User: The target is a WXG100 family type VII secretion target from Bacillaceae.

Target sequence: MGINVHAAHSQANKISHYASTLRDVQQHLVRARGNLNNGWQAEEMLYVNQAIEQMSRDMAALASKLEGISSDVRSAANDINREEEAKAEREAKAKAEAEAKAKKAHDKK

Starting minibinder: MNILAKSLMRKARRFKKELKKMASSSSSPKRKRKLKQLIRYVELLIDALKLIIDGDSDDDLDEFFDDFDRVADD

Backbone model:
Amino acid sequence: MGINVHAAHSQANKISHYASTLRDVQQHLVRARGNLNNGWQAEEMLYVNQAIEQMSRDMAALASKLEGISSDVRSAANDINREEEAKAEREAKAKAEAEAKAKKAHDKK
Amino acid sequence: MNILAKSLMRKARRFKKELKKMASSSSSPKRKRKLKQLIRYVELLIDALKLIIDGDSDDDLDEFFDDFDRVADD
């Protein structure tokens, strides 16, 4: 059973959506932290800032890994599509040559 | 990738627990509201990590994106 190029692109799109979601949550979390910084005690803000920064780095790392996987899946799908296009071109060329050969044989008679 | 996602989920759950403690001990309605907003974003992060760890159910993804759009509009 061969690889379905359409399914590969759909899976790559799902993975990209995971990465985009992580980056969106990261931005919202940092923005919400900024709102908390107004009027808070330094000790509590140190803990919250450190926790959000640590999680933000982890979210960025995970998003980058997901983006890399999505890119790899898309590259594989594109390679398969090029192989299918090349096969179709060879088949069309062989058909055209067979038709031309038959026409030439008919005209000689 | 599951190791990184599981580690981040543990951190997010611990952070959520601490934020709930801070919210329950606060007498300021403005501070409570901002803490609740932060808790909601942490819950969205946990839900997204569950999807990444458990794989790729299309139905779960559609429901998550609908919920995310609601929270992000706030």

All structures and shifts in binding here are computed predictions, unconfirmed by measurement.

Is the Leu8Asn+Ile52Leu variant predicted to bind more strongly than the start?

Model: No, more weakly. Originally, binder Leu8 rests against target Met55, Asp58 and Met59, and binder Ile52 against target Tyr18 and Leu22. The variant has no reliable pose. Polar asparagine may suit the methionines poorly, but either change could be responsible.

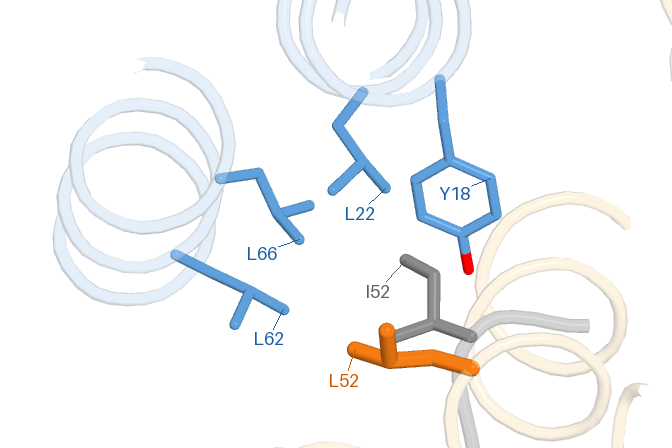
Ile52Leu near target Tyr18, Leu22, Leu62 and Leu66, with the old side chain gray, the new orange and target residues blue. Here and below, any dashes link polar atoms that lie close in one sampled model; only those that persist from model to model count as bonds in the text.

User: Is Lys11Leu+Arg31Met modelled to bind more tightly or more loosely?

Model: More loosely, so the start remains the incumbent. Binder Lys11 and Arg31 form salt bridges with target Asp58 and Glu44, respectively. Uncharged replacements cannot, a plausible cost, though the new pose is uncertain.

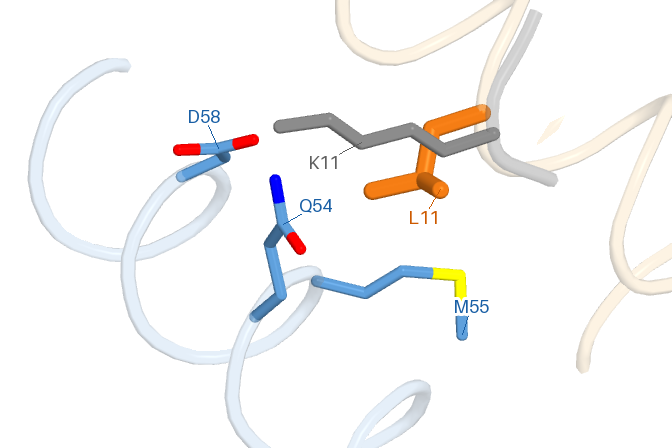
Lys11Leu near target Gln54, Met55 and Asp58.

User: What does Glu18Tyr+Ala48Leu+Phe68Tyr do to predicted affinity?

Model: It raises it, and all three carry forward. Binder Ala48 only grazes target Thr21, whereas leucine reaches target Tyr18, Thr21 and Leu22, probably filling a hydrophobic gap. Binder Tyr18 keeps target Tyr47 and adds Val48, while binder Tyr68 hydrogen-bonds to target His28. The credit cannot be divided.

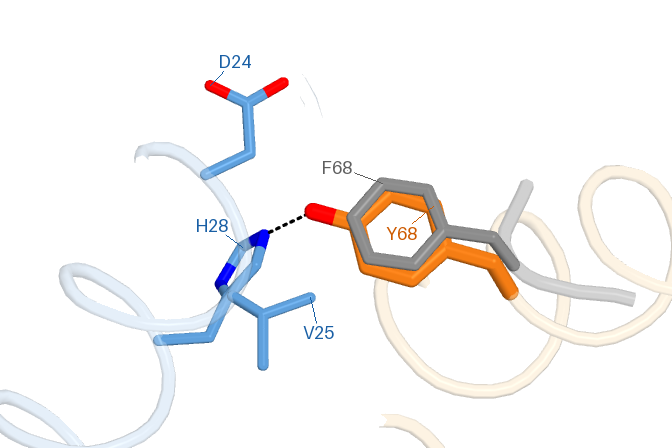
Phe68Tyr near target Asp24, Val25 and His28.

User: Does Arg31Asn+Leu49Phe weaken predicted binding relative to this incumbent?

Model: Yes. Binder position 31 still meets target Trp40, and Phe49 gains packing against target Leu22 and Leu62. However, the incumbent's salt bridge from binder Asp56 to target Lys14 disappears, which may outweigh that gain.

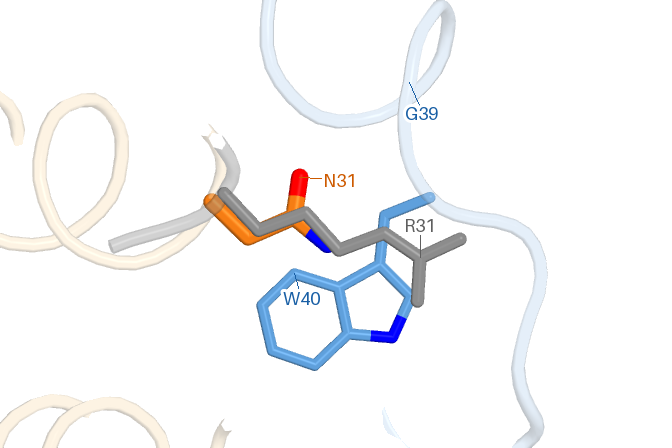
Arg31Asn near target Gly39 and Trp40.

User: Is Arg31Leu+Phe64Asn expected to be a stronger binder?

Model: No, a weaker one. Binder Leu31 retains target Trp40, but the smaller, polar Asn64 loses phenylalanine's contact with target Thr21. Binder Asp56 also loses its bonds to target Lys14 and Tyr18, suggesting that this end loosens.

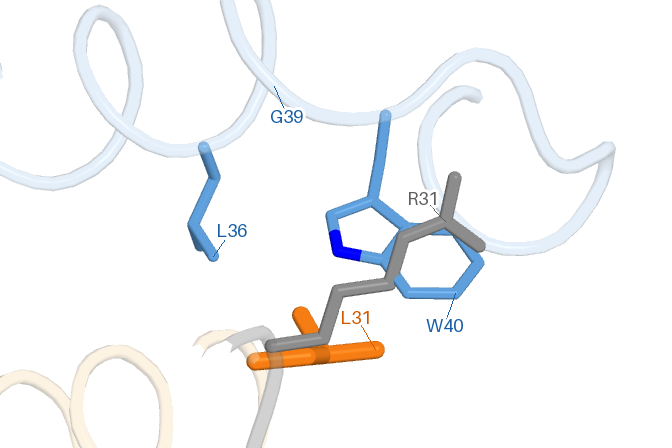
Arg31Leu near target Leu36, Gly39 and Trp40.

User: Does Leu8Trp+Arg31Thr+Asp58Gln tighten or loosen modelled binding?

Model: It loosens it greatly, leaving no trustworthy pose. Tryptophan may be too bulky for leucine's place beside target Met55 and Met59. The other changes remove the arginine lying against target Trp40 and the binder charge paired with target Lys14.

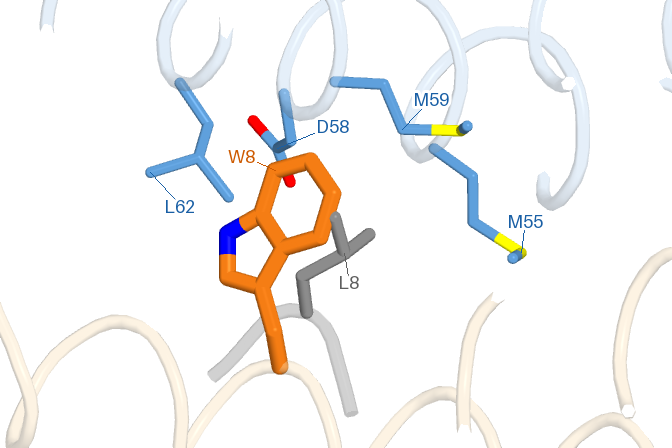
Leu8Trp near target Met55, Asp58, Met59 and Leu62.

User: How does Lys34Gln+Tyr41Arg+Leu48Ala affect computed affinity?

Model: It reduces it. Binder Gln34 adds a hydrogen bond to target Trp40, but binder Arg41 loses target Leu29. Alanine at binder position 48 surrenders target Tyr18 and Leu22 and scarcely reaches Thr21. Lost hydrophobic packing is a likely cause.

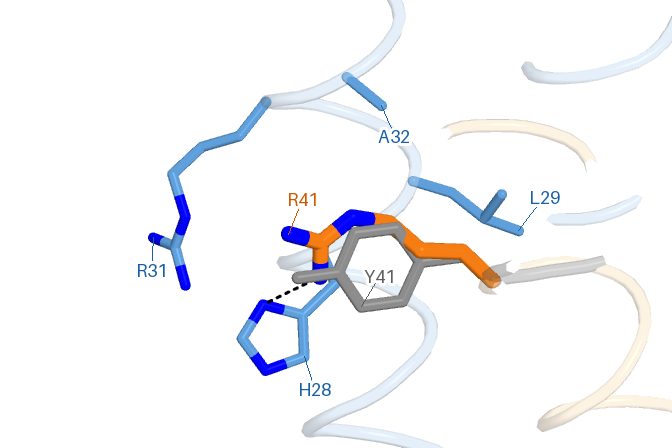
Tyr41Arg near target His28, Leu29, Arg31 and Ala32.

User: Does Met1Val+Tyr68Glu make a weaker predicted binder?

Model: Yes. Binder Met1 spans target Leu62, Leu66 and Ile69, while the shorter valine reaches only Ile69. Binder Glu68 loses the tyrosine's hold on target Val25 and His28. Both losses could contribute.

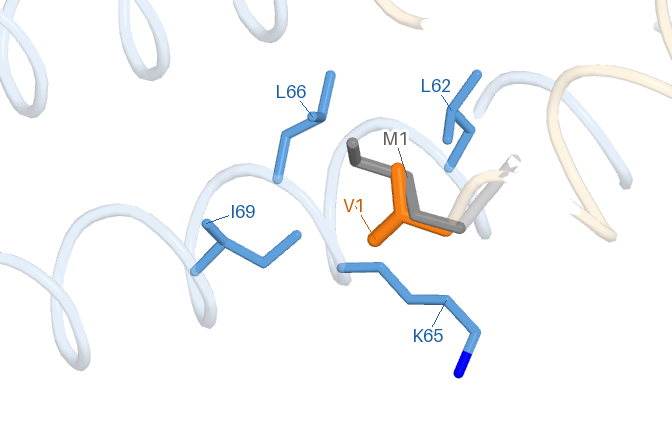
Met1Val near target Leu62, Lys65, Leu66 and Ile69.

User: Is Leu8Tyr+Tyr68Val predicted to be stronger than the incumbent?

Model: No, far weaker. Binder Tyr8 meets target Asp58 and Leu62 but neither methionine, and nearby binder Leu4 loses contacts, as though the ring does not fit. Binder Val68 loses target Val25 and only brushes His28.

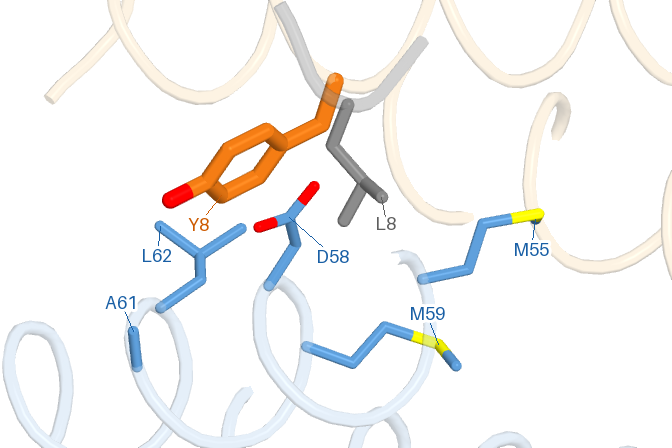
Leu8Tyr near target Met55, Asp58, Met59 and Leu62.

User: Is computed binding tighter or looser with Lys34Met+Tyr41Leu?

Model: Tighter, making this the incumbent. Binder Met34 keeps target Leu36 but gives up lysine's hydrogen bond to the target Asn35 backbone. Binder Leu41 meets target His28 and Leu29, as tyrosine does. Nonpolar side chains may suit these target leucines, but the contacts alone do not explain the gain.

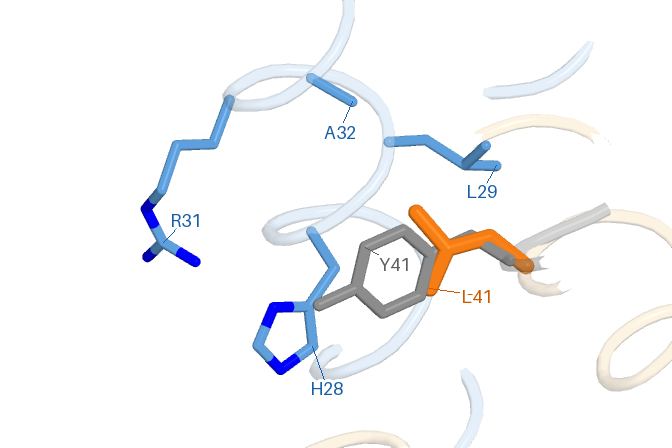
Tyr41Leu near target His28, Leu29, Arg31 and Ala32.

User: What does Arg31Tyr+Leu45Ile do to expected affinity?

Model: It lowers it. Binder Tyr31 keeps target Trp40 and adds Met45; binder Ile45 keeps target Met59 and adds Val25, Leu29 and Met55. These broader contacts leave the decline unexplained.

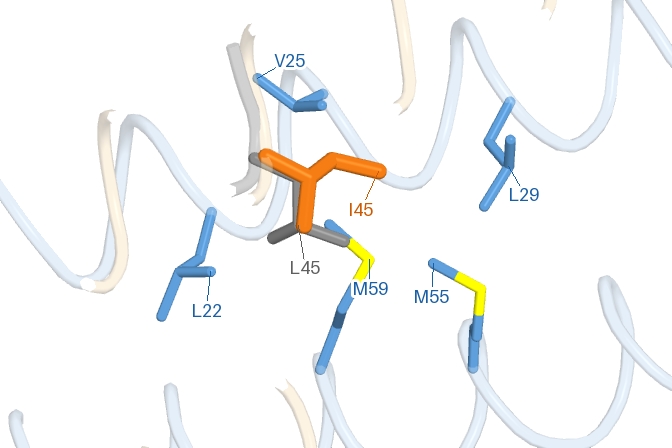
Leu45Ile near target Val25, Leu29, Met55 and Met59.

User: Does Leu8Trp+Phe15Ala weaken modelled binding?

Model: Yes, greatly, and no dependable pose emerges. Alanine removes the binder ring covering target Val48, Ala51, Ile52 and Met55, while tryptophan may again crowd the target methionines. This variant cannot separate the two effects.

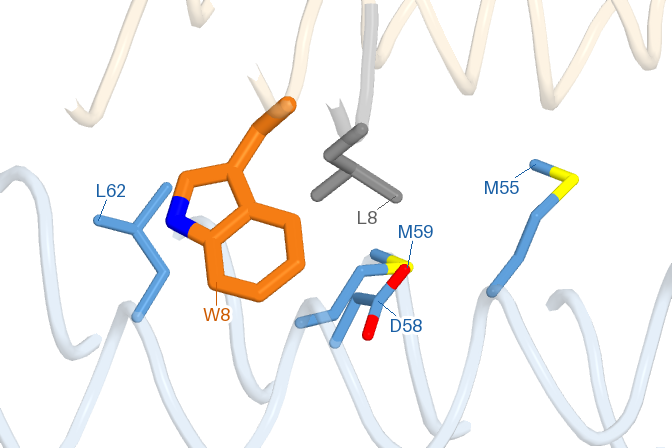
Leu8Trp near target Met55, Asp58, Met59 and Leu62.

User: Is Leu51Trp+Tyr68Ser a stronger predicted binder?

Model: No, a weaker one. Binder Leu51 sits against target Tyr18, which tryptophan hardly touches despite its size. Binder Ser68 loses the tyrosine's contact with target Val25, probably because it is too short.

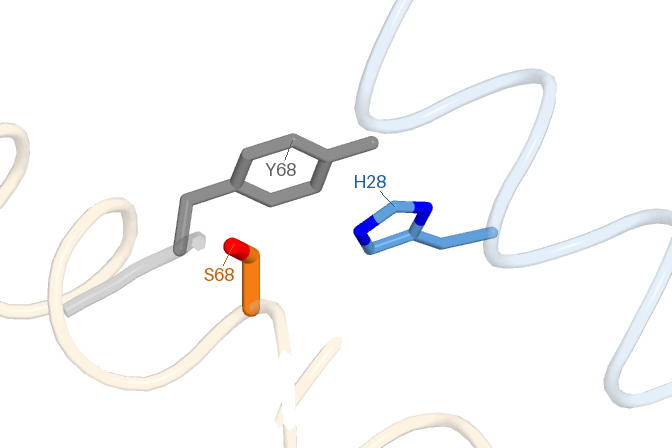
Tyr68Ser near target His28, with the old binder laid onto the new pose.

User: Is Met1Val+Asp60Lys+Phe65Tyr expected to bind more tightly or more loosely?

Model: More loosely. Binder Val1 again loses target Leu62 and Leu66, which may outweigh a new hydrogen bond from binder Tyr65 to target Thr21. Binder position 60 has no lasting target contact with either charge.

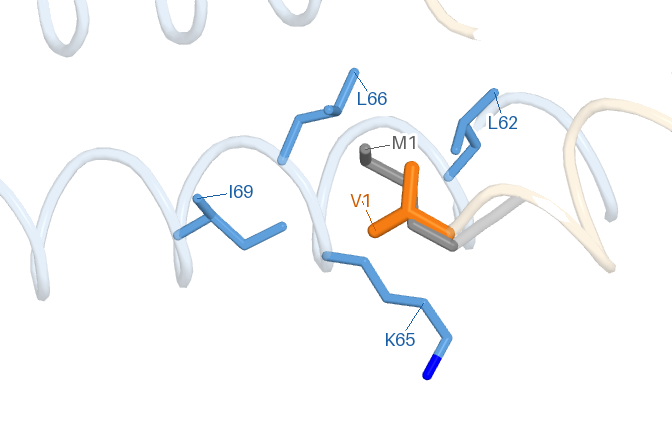
Met1Val near target Leu62, Lys65, Leu66 and Ile69.

User: How does Phe65Tyr+Ala72Ile affect predicted affinity?

Model: It raises it, and both changes are kept. Binder Tyr65 preserves the ring's packing against target His17 and Thr21 and adds a hydrogen bond to Thr21. Binder Ile72 settles against target His28, which alanine only skims. Either or both may help.

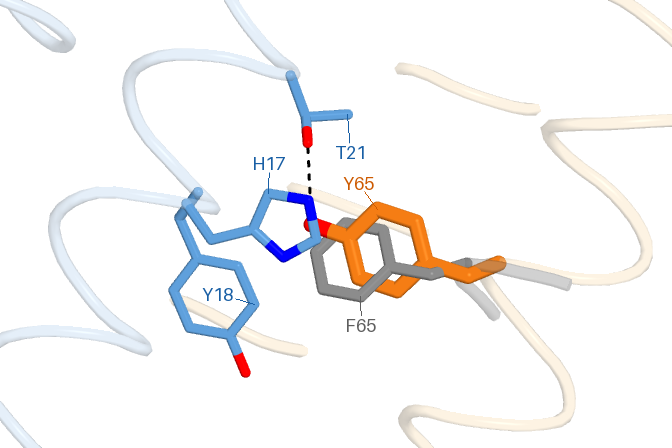
Phe65Tyr near target His17, Tyr18 and Thr21.

User: Does Leu8Glu+Phe15Trp weaken computed binding?

Model: Yes, by a wide margin. Binder Glu8 loses both target methionines and puts a negative charge beside target Asp58, where repulsion is likely. Binder Trp15 keeps target Ala51 and Met55 but loses Val48 and Ile52.

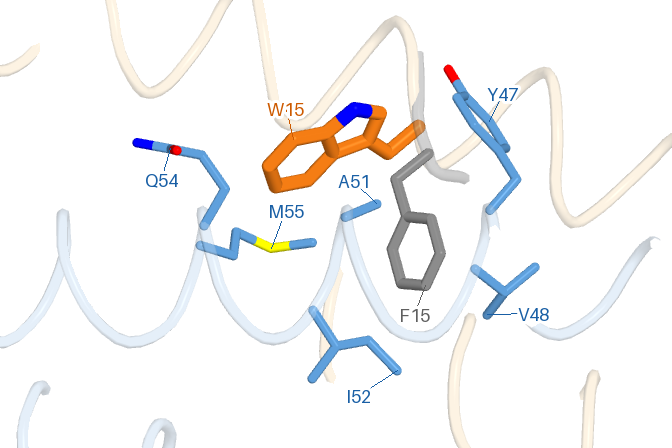
Phe15Trp near target Val48, Ala51, Ile52 and Met55.

User: Is Phe15Ala+Ser26Glu predicted to be stronger than the incumbent?

Model: No, about equivalent, so the incumbent stays. Binder Ala15 retains only target Met55, and binder Glu26 just grazes target Trp40. Binder Leu19 now meets target Val48, perhaps compensating for the missing ring. This suggests that tryptophan is the main problem in Leu8Trp+Phe15Ala.

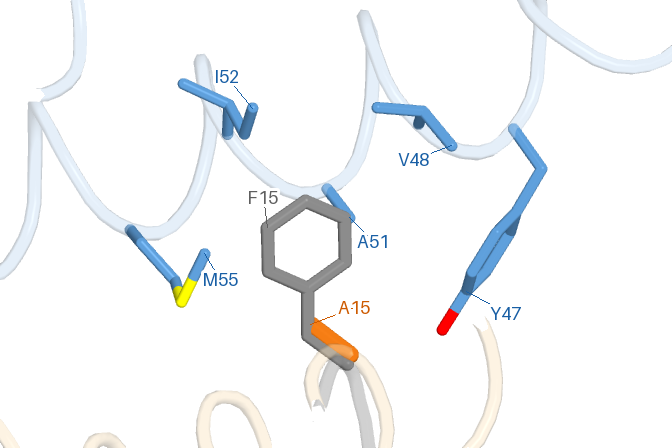
Phe15Ala near target Val48, Ala51, Ile52 and Met55.

User: Does Leu48Phe+Leu49Ala+Phe64Met tighten or loosen modelled binding?

Model: It loosens it greatly. Binder Phe48 keeps leucine's partners, but Ala49 loses a faint contact with target Leu62, and Met64 loses target Thr21. Binder Ile52 also leaves target Tyr18, and binder Asp56 cedes its salt bridge with target Lys14 to binder Asp58. The larger ring may displace its neighbours, though no change is isolated.

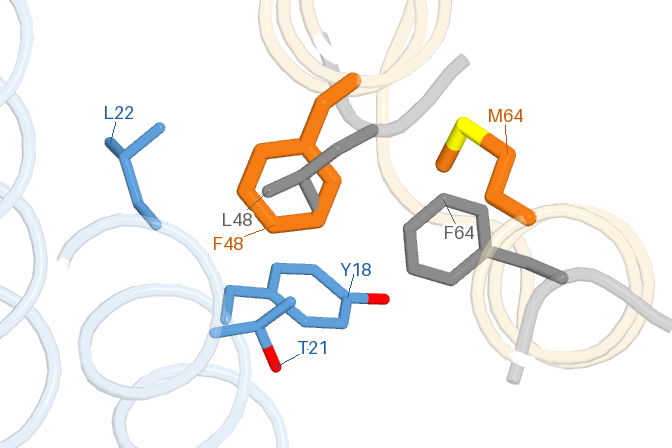
Leu48Phe+Phe64Met near target Tyr18, Thr21 and Leu22.

User: Which design is best overall?

Model: The one carrying Glu18Tyr+Lys34Met+Tyr41Leu+Ala48Leu+Phe65Tyr+Phe68Tyr+Ala72Ile. It is predicted to bind far better than the start, with a confidently modelled interface.

Final sequence: MNILAKSLMRKARRFKKYLKKMASSSSSPKRKRMLKQLIRLVELLIDLLKLIIDGDSDDDLDEFYDDYDRVIDD

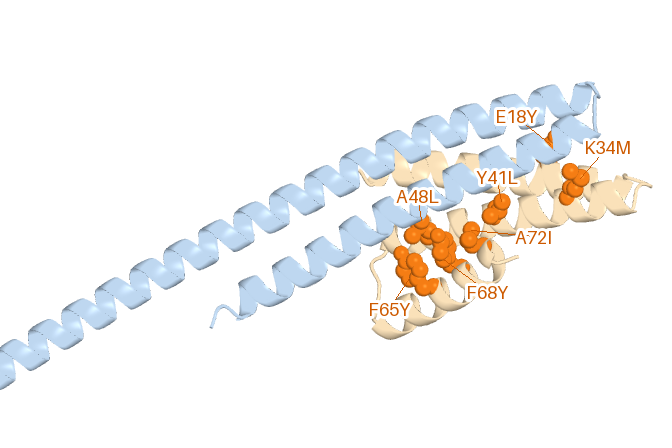
The whole final complex, target pale blue and binder pale orange, with side chains that differ from the start as orange spheres.

User: What does this target want from a binder?

Model: The predictions favor a long, closely fitted hydrophobic face with a few polar anchors. Because the changes come in groups, each position's preference is an inference.

At the binder's N-terminal end, they favor a long Met1 across target Leu62, Leu66 and Ile69, Leu8 against the target methionines, and a positive Lys11 beside target Asp58. Binder Tyr18 covers target Tyr47 and Val48, while the binder's Phe15 ring appears dispensable.

Along the second helix, they favor nonpolar, nonaromatic side chains: Met34 on target Leu36, Leu41 on target His28 and Leu29, and Leu48, Leu51 and Ile52 around target Tyr18. Every variant replacing binder Arg31, beside target Trp40, fares worse, though for no clear single reason.

Beyond that, binder Asp56 pairs with target Lys14. Rings at binder positions 64, 65 and 68 surround target Thr21, with the tyrosines hydrogen-bonding to target Thr21 and Asp24, and binder Ile72 covers target His28.

The predictions argue against polar, acidic or aromatic replacements for binder Leu8, shortening Met1, removing the rings at 64 or 68, and assuming that larger side chains or more contacts make a better design.